# Substitutions in a minibinder against Mg-protoporphyrin IX chelatase

Target, Mg-protoporphyrin IX chelatase: MADVLASGQFVTLPLGATEERLVGTLDLDAALAEGRAQFSPGVLAKADGGVLYVDEVNLLADHLVDLLLDVAASGVNMVERDGISHRHAARFVLIGTMNPEEGELRPQLLDRFGLNVALSGQTQPAERSQIIRRRLDFDSDPVMFCQQWQAQQDALKLRCEQARQLLAGIELDDHSLAMITERCFAAGVDGMRADLVWLRAARAHAAWRGAGRIEEQDIEAVAEFALRHRWREPAPPPQNPEAPPPGSSGRQADPESGQGNWGELPALAVTTGARREVPSWPKKP

Starting binder: DSDRLIDIIPELAAKLLKKKDENVEVFITDDYFDDLEFYLLAKAAKNAEKFDVEAKEYKAEKEKQ

In silico complex, binder last:
Amino acid sequence: MADVLASGQFVTLPLGATEERLVGTLDLDAALAEGRAQFSPGVLAKADGGVLYVDEVNLLADHLVDLLLDVAASGVNMVERDGISHRHAARFVLIGTMNPEEGELRPQLLDRFGLNVALSGQTQPAERSQIIRRRLDFDSDPVMFCQQWQAQQDALKLRCEQARQLLAGIELDDHSLAMITERCFAAGVDGMRADLVWLRAARAHAAWRGAGRIEEQDIEAVAEFALRHRWREPAPPPQNPEAPPPGSSGRQADPESGQGNWGELPALAVTTGARREVPSWPKKP
Amino acid sequence: DSDRLIDIIPELAAKLLKKKDENVEVFITDDYFDDLEFYLLAKAAKNAEKFDVEAKEYKAEKEKQ
């Protein structure tokens, strides 16, 4: 009865959680009676070994987001009170959601997350048809549906095991890094965290498809995950093709005046200080 | 080790489907899990709608048994 901590595989941060509920508390009254501090575990203790899910992470106070990111990176939570401290393992993946229309985290907080996924609000018609077909199949033969589902789960488990074995043998090679570095530079992405995360995700993609090395298709397939939350649009240079072509008449050809601003490089991909879609990157299926 | 994703992904999918009618972004830290696990979490988040329907129906049938 002393240790009721069960490591949750998926733990949700409750709405309105306080810092104390997150990190846990030390009971100093028990210390006076028993000669040692008694720790009451919080949400971080429950999340050890799994995932901590935070809905609408942009609505938390920034200092709570900092705390969560610090603990996720260190894998340890420490609580101190009156010179007495307690520490415990808190090894988890933090998963946060954000609706940008309701507020945004500061960019430096966003940059501390590894991967970003944009959810589509629309289900494509082919996907809707597939979902409906599966519902019909379940209703007509639930036992067969469950057998097929279990077989799919077993196949996925085997695929994961095989991919993990391949992952160790796939090098993070200089050619792949160079392709990523050049693309980050072209997209105006600052810092090397994006490059590393992208390279690691590309390796995982290669392993998942059963390959022995990273290829350009792997780099392209995961680009959005690594870049979307880090992309910044530089301020555009002043450029304005404000001179219209001289003369413009029906069937007559217009003479072109080669002039002015056409010699400048357009630098438009992202507006500085605002998030925008990365140009030309295909969405992942 | 690979078993944790099998339990985690359905829970993630269920949470994200509550958000499907909004423009929502999902952020995933890259500490603790290995590279494959992080990639698969992102992949599962992207495809949460497809996965949740299958998982929900399976759970409902297993509870009848």
């Amino acid at each position: 009865m002393a240790d009721v901590l069960a490591s949750g595989q998926f733990v949700t941060l409750p709405l309105g959680a306080t810092e104390e509920r997150l990190v846990g508390t030390l009971d100093l009254d028990a210390a006076l009676a028993e000669g040692r501090a008694q720790f009451s575990p919080g949400v971080l203790a429950k999340a050890d070994g799994g995932v901590l899910y935070v809905d609408e992470v942009n609505l938390l106070a920034d200092h709570l987001v900092d705390l969560l990111l610090d603990v996720a990176a260190s894998g340890v939570n420490m609580v101190e009170r009156d010179g007495i401290s307690h520490r415990h393992a808190a090894r988890f993946v933090l998963i946060g959601t954000m609706n940008p229309e309701e507020g945004e985290l500061r960019p430096q907080l966003l940059d501390r997350f590894g991967l970003n996924v944009a959810l589509s609000g629309q289900t494509q018609p082919a996907e809707r048809s597939q979902i409906i077909r599966r519902r019909l199949d379940f209703d007509s033969d639930p036992v067969m549906f469950c057998q097929q589902w279990q077989a799919q789960q077993d196949a996925l488990k085997l695929r994961c095991e095989q991919a993990r074995q391949l992952l160790a043998g796939i090098e993070l090679d200089d050619h792949s890094l160079a392709m990523i570095t050049e693309r980050c530079f072209a997209a105006g992405v600052d810092g090397m965290r994006a490059d590393l995360v992208w390279l690691r995700a590309a390796r995982a993609h290669a392993a998942w498809r059963g390959a022995g090395r990273i290829e350009e298709q792997d780099i392209e397939a995961v680009a959005e995950f690594a870049l979307r939350h880090r992309w910044r649009e530089p301020a555009p240079p002043p450029q304005n093709p404000e001179a219209p072509p001289p003369g413009s008449s029906g069937r007559q050809a217009d003479p072109e005046s080669g002039q002015g601003n056409w010699g400048e490089l357009p630098a438009l991909a992202v507006t500085t200080g605002a998030r925008r879609e990365v140009p030309s990157w295909p969405k992942k299926p | 080790d690979s078993d944790r994703l099998i339990d985690i992904i359905p829970e993630l999918a269920a949470k994200l489907l509550k958000k499907k009618d909004e423009n929502v972004e999902v952020f995933i830290t890259d500490d603790y899990f290995d590279d494959l696990e992080f990639y698969l979490l992102a992949k599962a988040a992207k495809n949460a709608e497809k996965f949740d329907v299958e998982a929900k129906e399976y759970k409902a049938e297993k509870e009848k048994q």

All structures and changes in binding described here are predictions, not measurements.

## 1. Variant Y32G

Predicted binding after Y32G remains comparable to that of the starting design, which stays the baseline. The binder's loop tyrosine rests against target G49, R91 and F92, whereas glycine only grazes R91, F92 and V93. New hydrogen bonds from binder R4 and D30 may offset the missing ring.

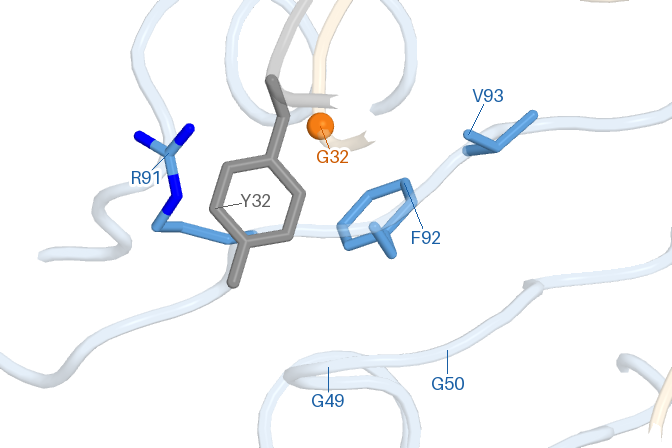
Y32G near target G49, R91, F92 and V93, with the old side chain gray, the new one orange and target residues blue. Dashes in these pictures mark polar contacts in a single prediction; only those that persist from model to model count as bonds in the text.

## 2. Variant V53P

Carrying V53P, the binder probably binds no differently from the baseline. The valine, in helix 3, has no stable target contact, while proline meets target I131. Proline can strain a helix, which might cancel any gain. The substitution is not kept.

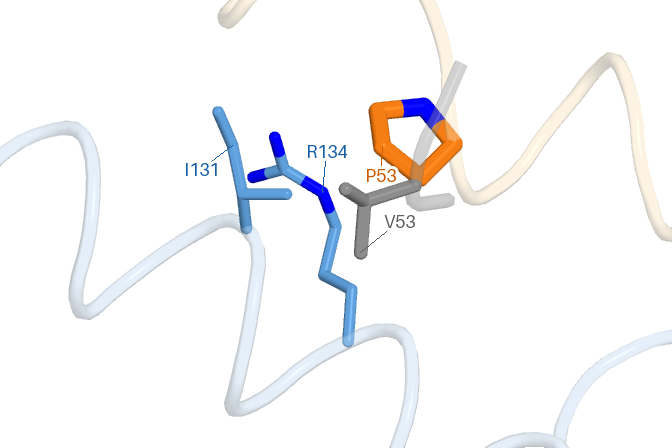
V53P with target I131 and R134.

## 3. Variant V24I

Given V24I, modelled binding stays level, and the baseline stands. Both residues at this loop position pack against target L119 and hydrogen-bond to it through the backbone, although isoleucine loses contact with target T97. The backbone pairing may matter more than an extra carbon.

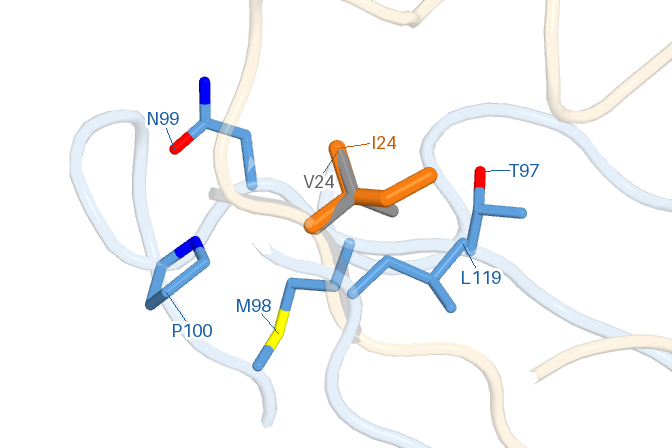
V24I with target T97, N99, P100 and L119.

## 4. Variant Y39K, L40Y, E57D

The prediction for Y39K, L40Y and E57D is greatly impaired binding, and all are discarded. In the baseline's helix 2, Y39 lies against target A204, H205, W208, V222 and F225, and L40 also meets W208. In helix 3, E57 touches target F138.

The variant has no reliably modelled pose, so its contacts are unknown. Putting charged lysine on a largely nonpolar surface is a plausible cause, but no substitution is tested alone.

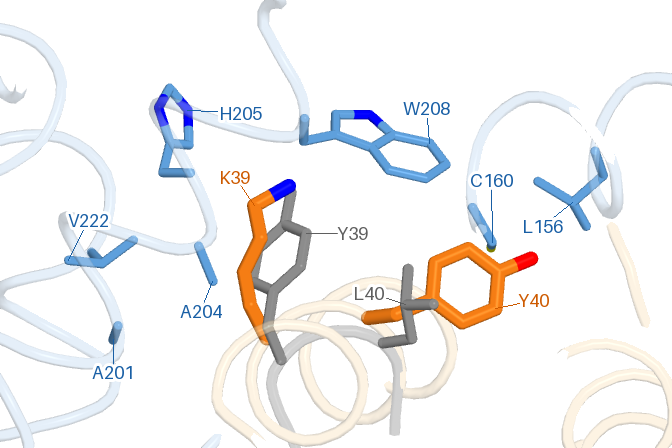
Y39K and L40Y with target A204, H205, W208 and V222.

## 5. Variant V53E

Computed binding after V53E remains comparable, so valine is retained. Glutamate forms a salt bridge with target R135 where valine has no lasting partner. An exposed ion pair competes with water, which may explain why it adds nothing evident.

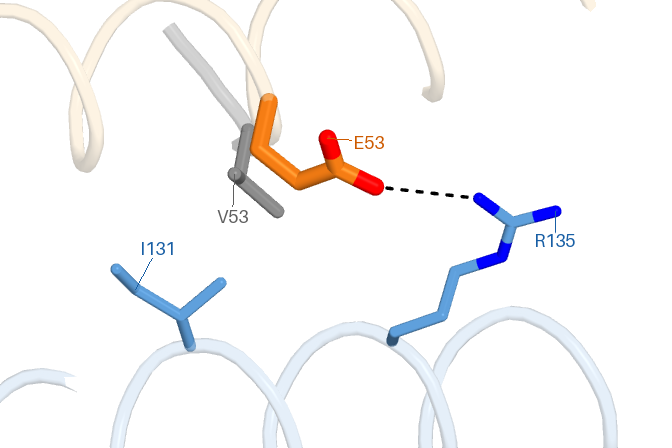
V53E with target I131 and R135.

## 6. Variant T29E, Y39T, N47M

With T29E, Y39T and N47M, the binder is probably far weaker than the baseline, which is retained. Just after strand 1, binder T29 packs against target L94 and F113. Glutamate preserves the backbone pairing with L94 and gains a salt bridge to target R193, but loses the L94 packing. At loop position 47, neither residue engages the target appreciably.

Binder T39 reaches only A204 of the target patch that tyrosine covers. Both variants that replace Y39 fare very poorly, suggesting that its ring is an anchor, although each carries other substitutions.

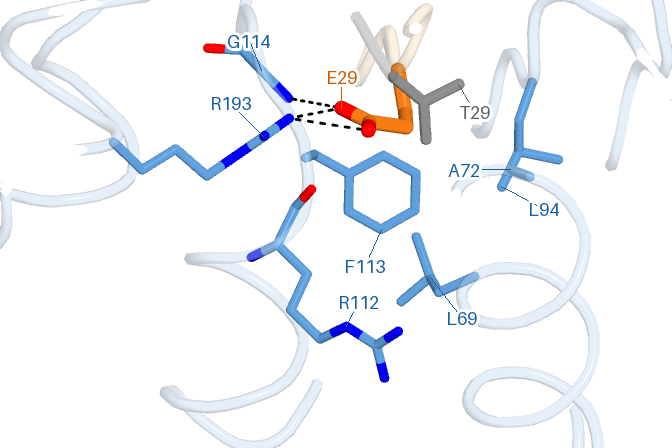
T29E with target L69, L94, F113, G114 and R193.

## 7. Variant L16H

Given L16H, predicted binding drops, and leucine stays. This helix 1 leucine packs against target L119. Histidine keeps that contact and adds a hydrogen bond to target Y53, but the bond may not repay the cost of placing a polar ring in nonpolar surroundings.

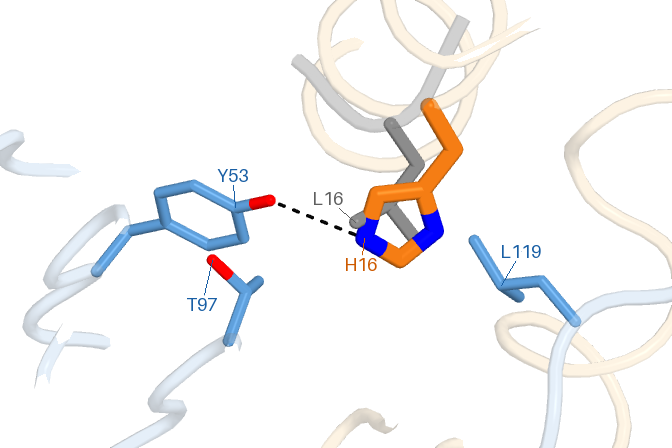
L16H with target Y53, T97 and L119.

## 8. Variant D31E

For D31E, the computed result is unaltered binding, and the baseline stands. The loop aspartate touches target A72 and A73, and glutamate only A73. The charge is conserved, and side-chain length seems unimportant here.

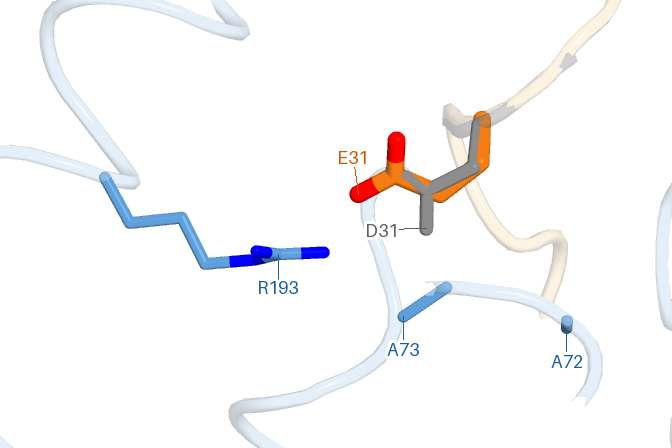
D31E with target A72, A73 and R193.

## 9. Variant E57M

Predicted binding improves after E57M, and this variant becomes the baseline. In helix 3, glutamate touches target F138, while methionine reaches both F138 and C146. A flexible, uncharged side chain probably suits these nonpolar partners better than a carboxylate. Nearby, binder K50 gains a salt bridge to target E127, and binder E49 no longer sits close to that like charge, which may also help.

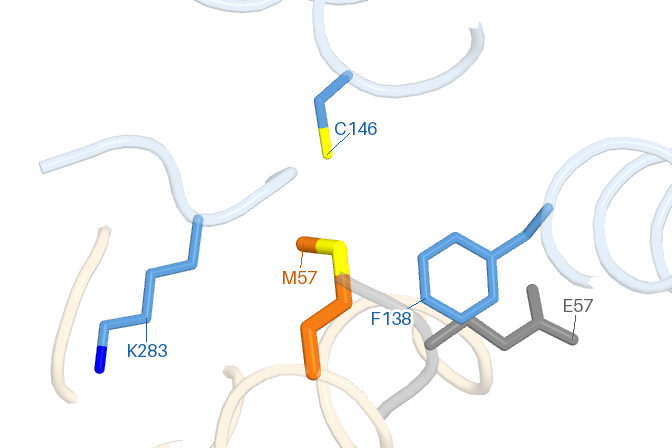
E57M with target F138 and C146, the old binder laid onto the new pose.

## 10. Variant K20I, D52Q, K56L

Carrying K20I, D52Q and K56L, the binder is probably stronger than the baseline, and all three are carried forward with M57. In helix 3, K56 places a positive charge beside target R135. Leucine removes that likely repulsion and packs against R135, F138 and F145. Binder D52 forms a salt bridge with R135, whereas glutamine packs on target I131 and hydrogen-bonds to its backbone and to R134. Loop position 20 makes only glancing contacts before and after.

Helix 3 appears to reseat, with binder V53 and M57 now against target F145 and W149. Better nonpolar packing is a reasonable explanation, but the individual contributions cannot be separated.

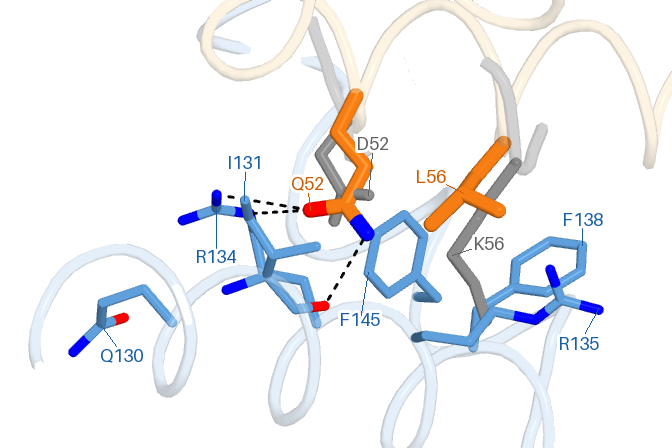
K56L and D52Q with target I131, R134, R135, F138 and F145, the old binder laid onto the new pose.

## 11. Variant V53P

Given V53P in this new baseline, modelled binding stays level, and valine remains. Proline preserves valine's packing against target F145 and W149 and adds R134, while binder K50 loses its salt bridge. Either compact side chain seems adequate.

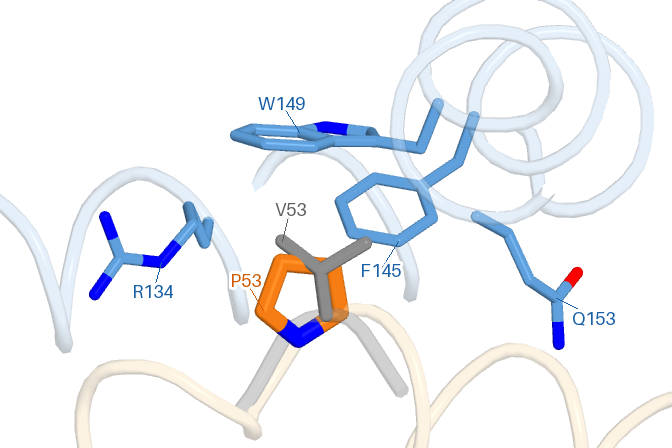
V53P with target R134, F145, W149 and Q153.

## 12. Variant V24I, L40M, A48P

The prediction for V24I, L40M and A48P is unaltered binding, and none is adopted. Binder I24 keeps valine's hold on target L119 and adds T97 and N99. M40 meets target W208 as leucine does. In helix 3, P48 reaches L119, where alanine has no stable contact. The added packing brings no net gain, perhaps because the K50 salt bridge is lost.

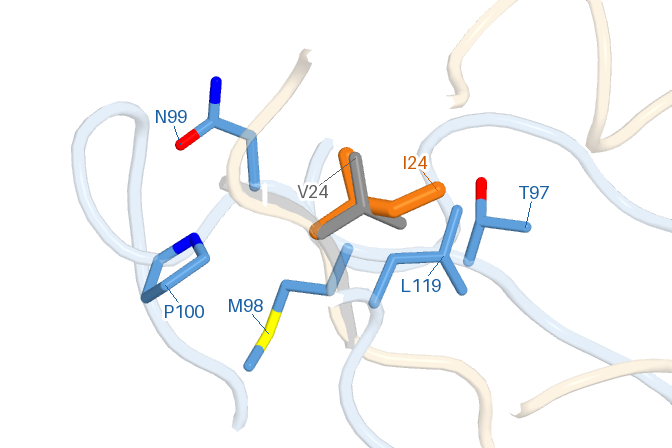
V24I with target T97, N99, P100 and L119.

## 13. Variant E54L, L56A, M57A

Computed binding deteriorates after E54L, L56A and M57A, so the baseline is retained. Binder position 54 trades target Q153 for W149. A56 merely brushes target F138, giving up leucine's packing on R135, F138 and F145. A57 keeps W149 but loses methionine's contacts with F145, C146, Q150 and Q153. Alanine is probably too short to cover this aromatic surface, although E54L may share responsibility.

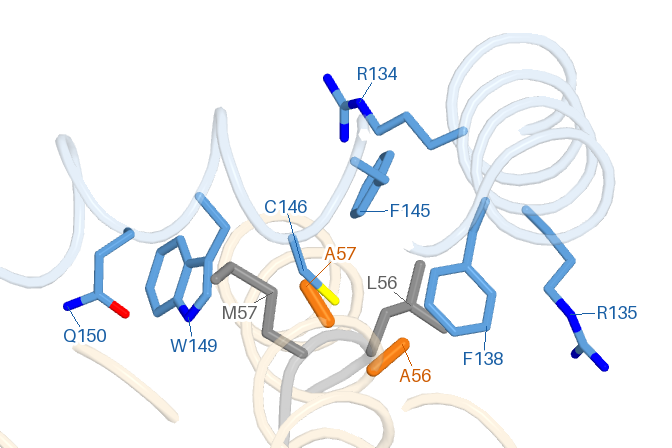
M57A and L56A with target R135, F138, F145, C146 and W149.

## 14. Variant V24I

With V24I alone, the binder probably matches the baseline, and valine stays. Isoleucine retains the packing and backbone bond with target L119 and adds N99, while neighboring binder D21 and N23 lose contacts. Again, the larger side chain shows no advantage.

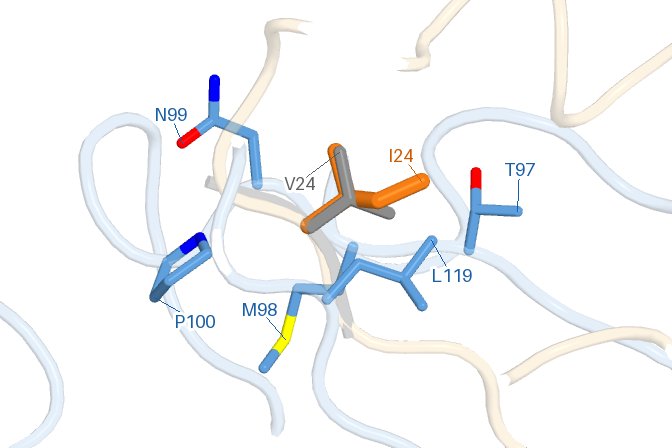
V24I with target T97, N99, P100 and L119.

## 15. Variant D31Q, A48P, V53P

Given D31Q, A48P and V53P, predicted binding stays level, and the baseline is unchanged. Binder Q31 rests on target A73, which aspartate only skims. P48 gains target L119, and P53 adds R134 to valine's partners, F145 and W149. Losses at binder D21, K46 and E49 may balance these gains.

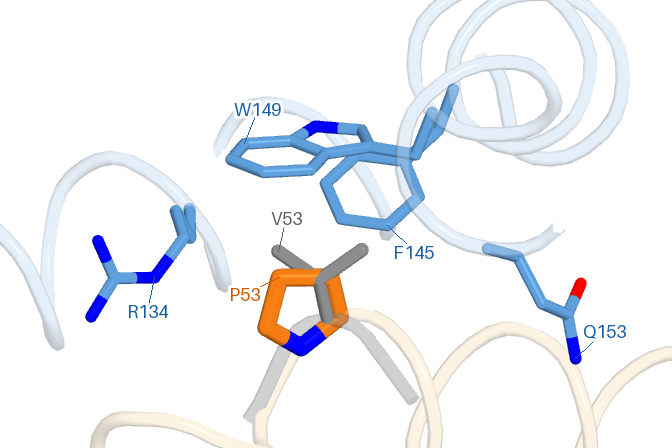
V53P with target R134, F145, W149 and Q153.

## The final design and what the target favors

The best design is variant 10, which carries K20I, D52Q, K56L and E57M and is predicted to bind better than the starting design.

Final binder: DSDRLIDIIPELAAKLLKKIDENVEVFITDDYFDDLEFYLLAKAAKNAEKFQVEALMYKAEKEKQ

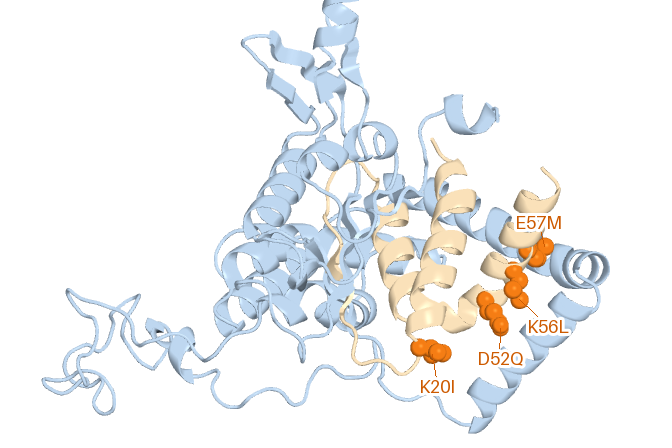
The final complex, with the target pale blue, the binder pale orange and side chains that differ from the start as orange spheres.

The modelled interface centers on binder residues 24 to 29, whose backbone pairs with target L94, G96, M98 and residues between G114 and L119. Binder F27 packs against target M98, L110 and F113, while E25, D30, D34 and D35 pair with target arginines. These five positions are untested.

The predictions favor an aromatic residue at binder position 39, facing target H205, W208 and F225, and leucine over histidine at 16. In helix 3, they favor sizable nonpolar side chains at 56 and 57 against target F138, F145 and W149, accompanied by glutamine at 52. Binder positions 24, 31, 32 and 53 tolerate the alternatives tried.

The combined variants argue against small or charged residues at 39, alanines at 56 and 57, and a positive charge at 56 beside target R135. Across these predictions, a new polar contact alone is less promising than matching the target's nonpolar patches with nonpolar side chains.